# Substitutions in a minibinder against an Acidimicrobiaceae response regulator receiver protein

The target was a response regulator receiver protein from Acidimicrobiaceae.

Target sequence: MARILIATDAPEVRDELVATLADGDYELWGVDEGRRVRRAVAELDPELVVLDAHIGTMGGIACTVDLRLEADAGRLRPTRVLLLLDRRADVFTAKRARVDGFVVRPASPVLIRTAVREVLEGGVFIDHSYQPVLAPVPASSVALGVAGAAAPEELA

Starting binder sequence: GLSLEEFERELRVFRKLIEIAKEDARERYRIFKEQNPGGGDEEDLEELVEDILEMPIRVLSFFINVLEEFLQ

Folding the sequences together gives this model.
Amino acid sequence: MARILIATDAPEVRDELVATLADGDYELWGVDEGRRVRRAVAELDPELVVLDAHIGTMGGIACTVDLRLEADAGRLRPTRVLLLLDRRADVFTAKRARVDGFVVRPASPVLIRTAVREVLEGGVFIDHSYQPVLAPVPASSVALGVAGAAAPEELA
Amino acid sequence: GLSLEEFERELRVFRKLIEIAKEDARERYRIFKEQNPGGGDEEDLEELVEDILEMPIRVLSFFINVLEEFLQ
């Protein structure tokens, strides 16, 4: 039974993740402040941290950097990190922080369960919805007028 | 407040985040040049600047909170 630390200060995100992961063979734990993540990891020794990029003022990127610096210095065991991003634009930054995986929200329960399983198995999970297309989507394609379908996919 | 040791740890995180923000800005500029060999229009440049500044603003906010806690 793998221990998973869920790090988010948004109760709706926490509740969604708990519901999504509840049927798995996981022991779920929570922390609601970014600056407490390092300490929670040290005390709990989880197999995975699921980090909300928007957690607190430290943010999920800063939390990941903190964990990596502590592990590189030998003060903490390396911990797997799955980062929940709100923006495709943050993918390169997440990679530089050395996350083990990321998904860009909104993300389906199936996608999240898959990402968690693959990272726990030692893989790297890449949410392919962020992949650059061969050509940029023109700004004028927003004028197609399908608010729910057109707006999020590919403006960059 | 933070102990000196805790503050020094947060400073190391801050320094690394500055380096990441610099690399992020260079990468965004590189992509911009590839997508806009003629230099882009004003709207494209404004978007580039906004995207570049988001990370540094987050890093600064992070450090301000660390400093406030240390000085308590």

All structures and changes in binding described here were predicted by a computational model, and none was measured.

Trial 1. V13M+E23Q+R28F+F62L was predicted to diminish binding sharply relative to the starting binder, the initial working design. Originally, binder Val13 lay against target Asp66, Glu23 formed a salt bridge with target Arg96, Arg28 hydrogen-bonded to the backbone of target Ala89, and Phe62 rested on target Met58. The variant could not be placed reliably, so the loss could not be traced to one substitution.

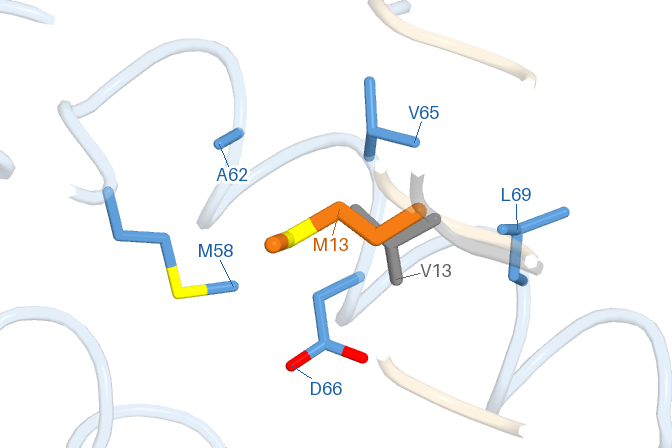
V13M overlaid on the earlier pose near target Ala62, Val65 and Asp66, with the old side chain gray, the new one orange and target residues blue. Each close-up shows one of several predicted models, with close polar atoms joined by dashes; some don't hold up in repeat predictions, and the text doesn't count them.

Trial 2. K16E+L17E+E23R+R58S was predicted to be very harmful, and no dependable pose emerged. Binder Lys16 and Leu17 had covered target Val65 and Ala62, a nonpolar patch probably ill suited to carboxylates. The variant also gave up the charges that had paired binder Glu23 with target Arg96 and binder Arg58 with target Asp90.

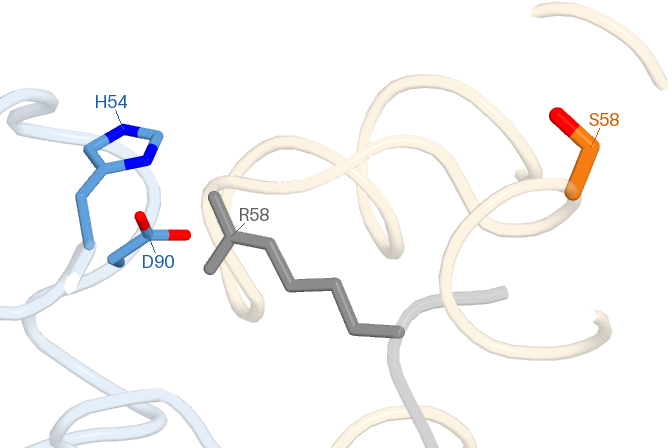
R58S overlaid on the earlier pose, beside target His54 and Asp90.

Trial 3. For R12E+E27K+Q35M+E54P, the prediction was a large loss of binding, again without a settled pose. Binder Glu27 had touched target Phe92, and Glu54 had paired with target Arg87. Proline cannot form that salt bridge and may have distorted the second helix, outweighing any benefit of removing binder Arg12 from beside target Arg75.

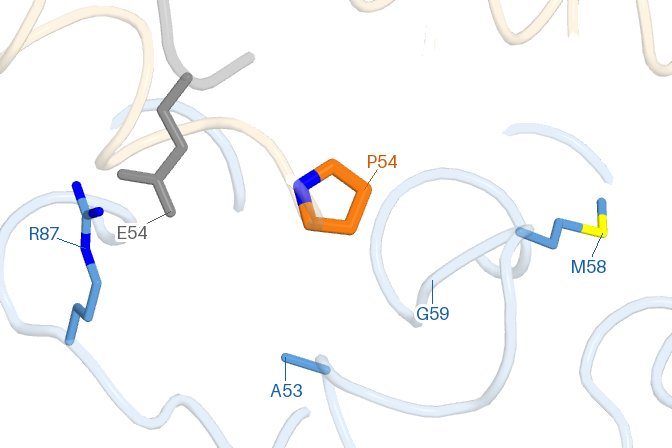
E54P overlaid on the earlier pose, near target Met58 and Arg87.

Trial 4. E23I+E27D+R28Q+E54D was predicted to diminish binding greatly. Binder Ile23 still touched target Arg96 but could not pair with its charge, while Asp27, Gln28 and Asp54 made no lasting contacts. The pose shifted, and binder Glu69 lost its salt bridge to target Arg35. The aspartates may have been too short to reach target Phe92 and Arg87.

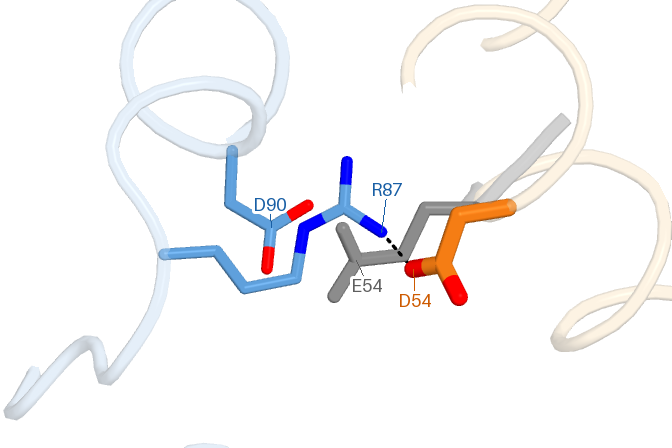
E54D near target Arg87 and Asp90, with the old binder overlaid on the new pose.

Trial 5. R12Q+Q35W+M55Q+F62L was predicted to be harmful. In a shifted pose, binder Gln12 and Trp35 only grazed target Leu69 and Leu134, respectively. Binder Gln55 and Leu62 kept their predecessors' contacts with target Thr93 and Met58, but a more polar residue at 55 and a smaller one at 62 plausibly packed less well.

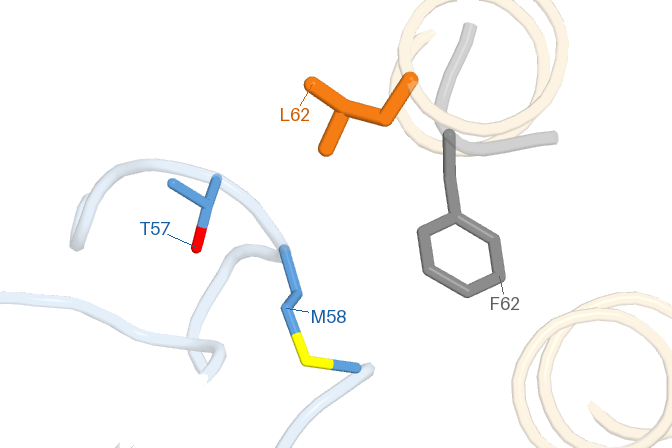
F62L beside target Thr57 and Met58, with the old binder overlaid on the new pose.

Trial 6. Binding was predicted to diminish with R9F+D24T+R58K. Several changes looked favorable: binder Phe9 lay against target Arg38, Asp66 and Glu70 without the former charge repulsion, and Thr24 hydrogen-bonded to target Thr93. However, binder Lys58 lacked the arginine's salt bridge to target Asp90 and sat near the positive target Arg87. That may have been the cost, although binder Arg28 took over the pairing with Asp90.

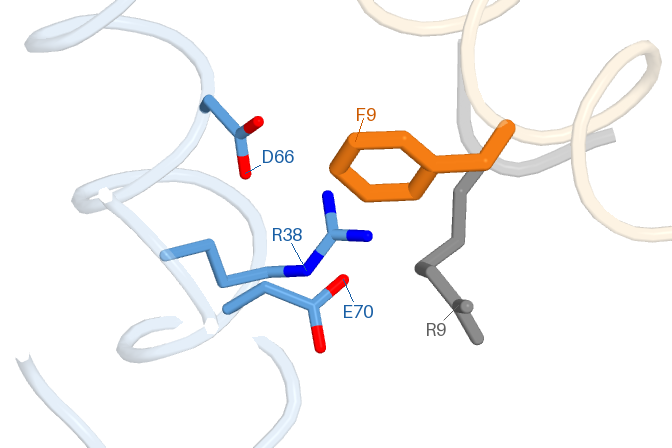
R9F among target Arg38, Asp66 and Glu70.

Trial 7. E10R was predicted to boost binding greatly, and the variant became the working design. Binder Glu10 had only brushed target Met58, whereas the longer arginine lay against it. The pose shifted, creating salt bridges from binder Glu6 to target Arg38 and from binder Arg9 to target Glu70, although Arg9 also approached target Arg75. The gain may have owed more to this repositioning than to the arginine's own contact.

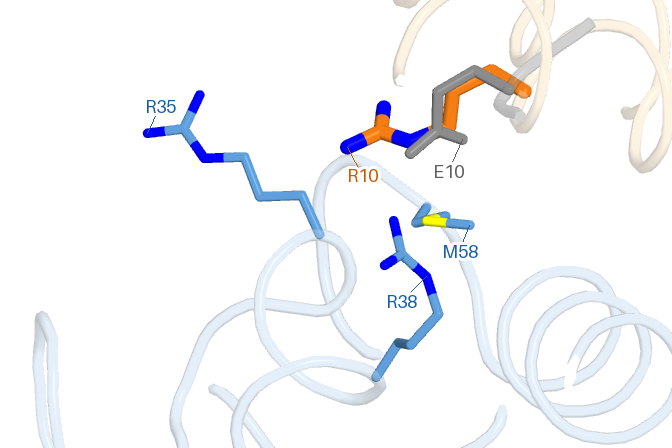
E10R near target Arg35, Arg38 and Met58.

Trial 8. L17P+I20V+E27I was predicted to be severely harmful and yielded no trustworthy pose. Binder Leu17 had contacted target Ala62, Ile20 had fitted against target Thr93, Arg96 and Ala97, and Glu27 had touched target Phe92. Proline probably disrupted the first helix at the center of the interface, while valine offered less bulk for packing.

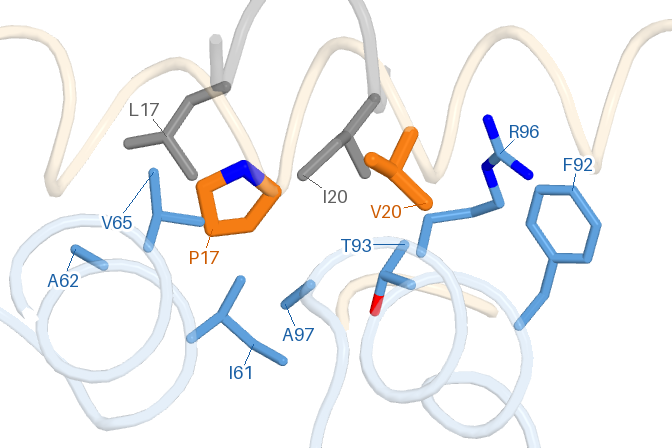
L17P and I20V overlaid on the earlier pose, facing target Ala62, Val65, Thr93, Arg96 and Ala97.

Trial 9. A steep fall in binding was predicted for E6K+V13Y+E23A, whose placement was uncertain. Binder Val13 had nestled against target Ala62, Val65 and Asp66, where tyrosine may have been too large. The other substitutions removed the acidic partners of target Arg38 and Arg96.

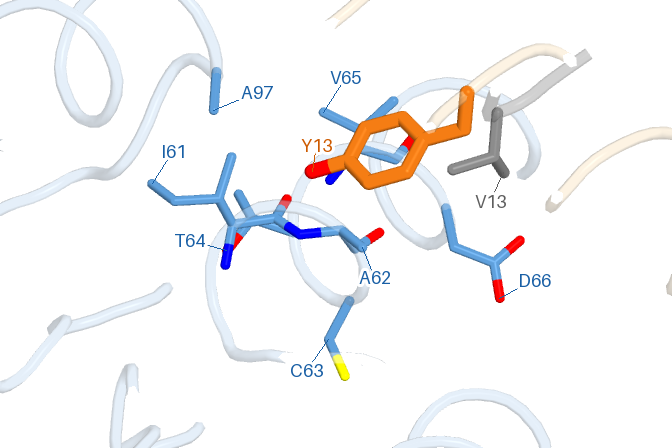
V13Y overlaid on the earlier pose, against target Ala62, Val65 and Asp66.

Trial 10. R9D+E54T+R58Y was predicted to diminish binding. Binder Asp9 paired with target Arg38, and Tyr58 touched target Ile61 and hydrogen-bonded to the backbone of target Met58 and Ala62. These gains apparently did not offset the lost salt bridges from binder positions 9, 54 and 58 to target Glu70, Arg87 and Asp90. Binder Glu6 also lost its pairing, and Ile20 withdrew from target Thr93 and Ala97.

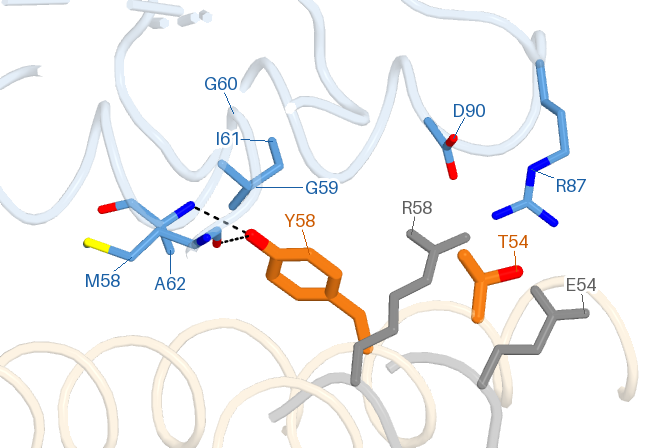
R58Y and E54T near target Met58, Ile61, Ala62, Arg87 and Asp90.

Trial 11. E6V+R12F+E27K+R58G was predicted to do great harm, and no credible pose was found. The variant lacked the side chains at 6 and 58 that had paired with target Arg38 and Asp90. Glycine may also have loosened the second helix, though the individual effects could not be separated.

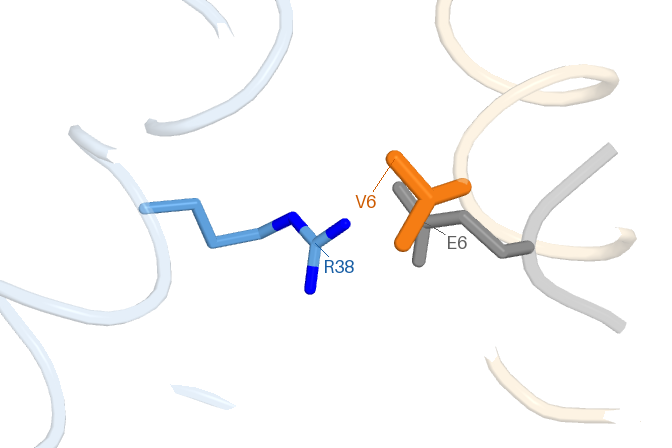
E6V overlaid on the earlier pose, beside target Arg38.

Trial 12. With I20V+E23Y+D24E, predicted binding diminished markedly and the pose was unresolved. The original binder residues had together covered target Phe92, Thr93, Arg96 and Ala97. Reduced bulk at 20 and loss of the Glu23 salt bridge were plausible causes, but neither was tested alone.

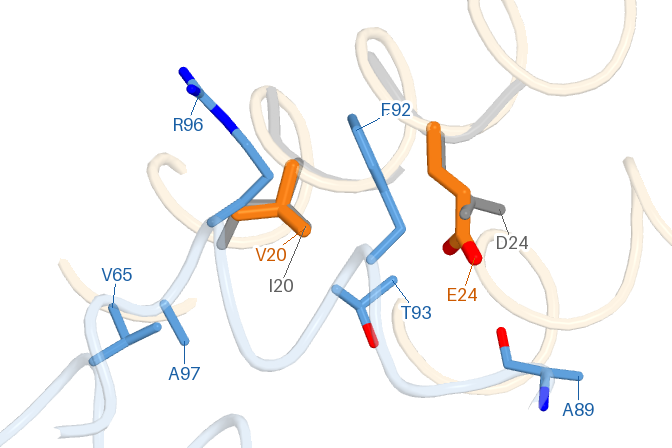
I20V and D24E overlaid on the earlier pose, near target Phe92, Thr93, Arg96 and Ala97.

Trial 13. R28Q+L45I+E50D+M55F was predicted to be helpful, and all four substitutions entered the working design. Binder Phe55 kept methionine's contact with target Thr93 and also reached target Ile61, suggesting that the ring filled this largely nonpolar site better. Binder Gln28 preserved the hydrogen bond to the backbone of target Ala89, while Ile45 and Asp50 made no steady contact. Binder Glu54 lost its salt bridge but still touched target Arg87. No single substitution could be credited.

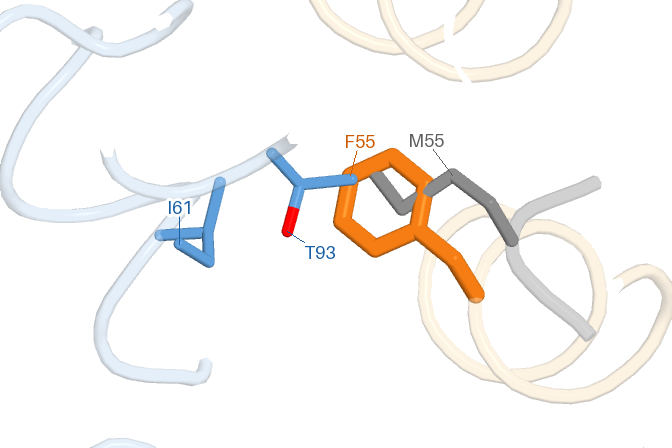
M55F against target Ile61 and Thr93.

Trial 14. R9I+E23F+D24P was predicted to be strongly harmful. Binder Ile9 touched target Arg38 and Phe23 lay on target Phe92 and Arg96, but the salt bridges to target Glu70 and Arg96 were gone. Binder Pro24 lost the aspartate's contacts with target Phe92 and Thr93 and may have strained the helix. Nonpolar packing did not appear to compensate for these losses.

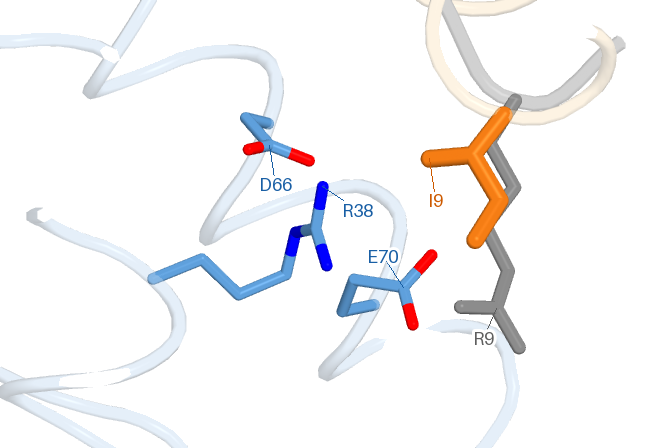
R9I near target Arg38, Asp66 and Glu70, with the old binder overlaid on the new pose.

Trial 15. E69Y alone was predicted to diminish binding substantially. Binder Glu69 had made only marginal contact with target Arg35. The tyrosine settled on target Met58, while binder Arg10 lost that same partner and Phe62 lost target Ala62. The ring may have displaced better contacts, and removing an acid near an arginine may have added to the cost.

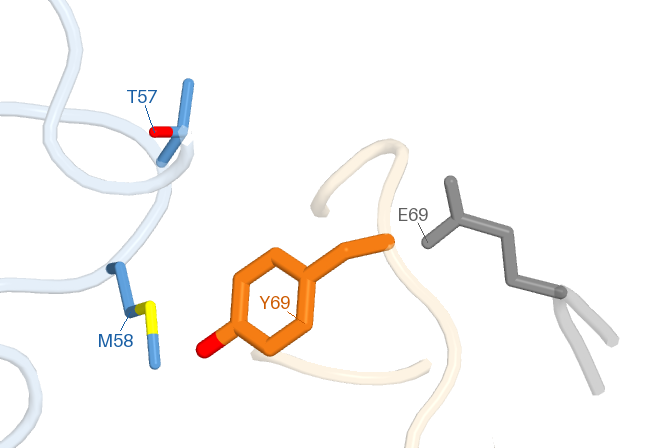
E69Y beside target Thr57 and Met58, with the old binder overlaid on the new pose.

Trial 16. E27Y was predicted to be harmless, with essentially no change in binding, and was not retained. Binder Tyr27 kept the contact with target Phe92 and added target Val137, while binder Glu23 packed against target Arg96. This edge of the interface seemed to accommodate a ring without rewarding it.

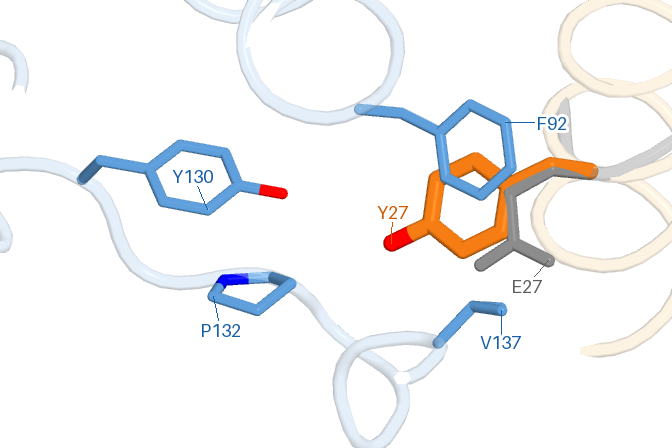
E27Y near target Phe92 and Val137, with the old binder overlaid on the new pose.

Trial 17. E6D left predicted binding about the same and was not carried forward. The shorter acid lost its salt bridge to target Arg38. Meanwhile, binder Arg9 switched its pairing from target Glu70 to Asp66 and moved away from target Arg75, and binder Arg10 moved away from target Arg38. The reduced repulsion may have balanced the loss.

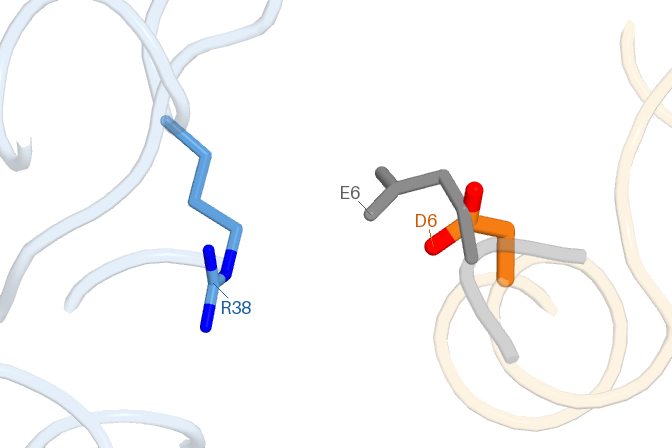
E6D beside target Arg38.

Trial 18. R12A+D24N+F62W was predicted to boost binding, and the variant became the working design. Binder Ala12 removed a positive charge near target Arg75, and Asn24 kept contact with target Phe92 but not Thr93. Binder Trp62 lay across target Thr57 and Met58, whereas phenylalanine had touched Met58 and Ala62. Binder Leu17 and Ile20 gained target Val65 and Ala97, respectively, while Arg10 left target Met58. Less repulsion and broader packing could both have contributed, but neither was isolated.

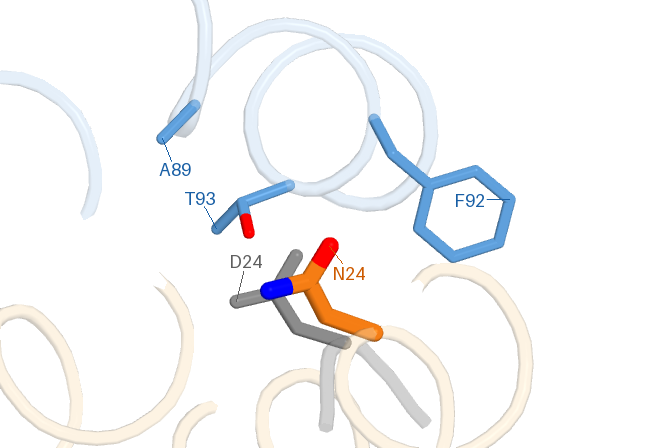
D24N near target Ala89, Phe92 and Thr93.

The best design overall came from trial 18 and carried E10R+R12A+D24N+R28Q+L45I+E50D+M55F+F62W. Its interface was modelled with confidence, and it was predicted to bind far better than the starting binder.

Final binder sequence: GLSLEEFERRLAVFRKLIEIAKENAREQYRIFKEQNPGGGDEEDIEELVDDILEFPIRVLSWFINVLEEFLQ

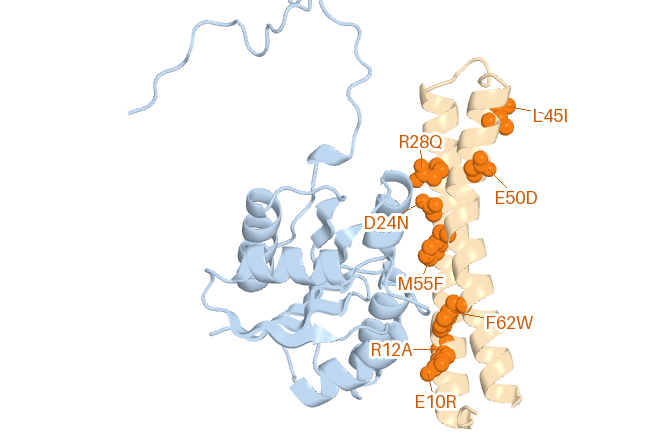
The final complex, with the target pale blue, the binder pale orange and the side chains that differ from the start as orange spheres.

The predictions favored a nonpolar core on two intact helices. On the first, compact aliphatic side chains at binder positions 13, 17 and 20 covered target Ile61, Ala62, Val65, Thr93 and Ala97. On the second, the favored designs had aromatic residues at 55, against target Ile61 and Thr93, and at 62, against target Thr57 and Met58. Arginine at 10 gave the only gain attributable to a single substitution, although its contact with target Met58 did not persist.

Around this core, the predictions favored complementary charges: binder Glu23 for target Arg96, Asp51 and Glu54 for target Arg87, Arg58 for target Asp90, and Arg9 for target Glu70 or Asp66. Aspartate at 6 and tyrosine at 27 were tolerated, and the best design had small or uncharged residues at 12 and 24.

The predictions argued against tyrosine at 69, prolines within the helices, acids or oversized residues in the first helix's nonpolar core, and replacement of Arg9, Glu23, Glu54 or Arg58. Apart from the result at 69, these cautions rested on combined substitutions and were less certain for any one position.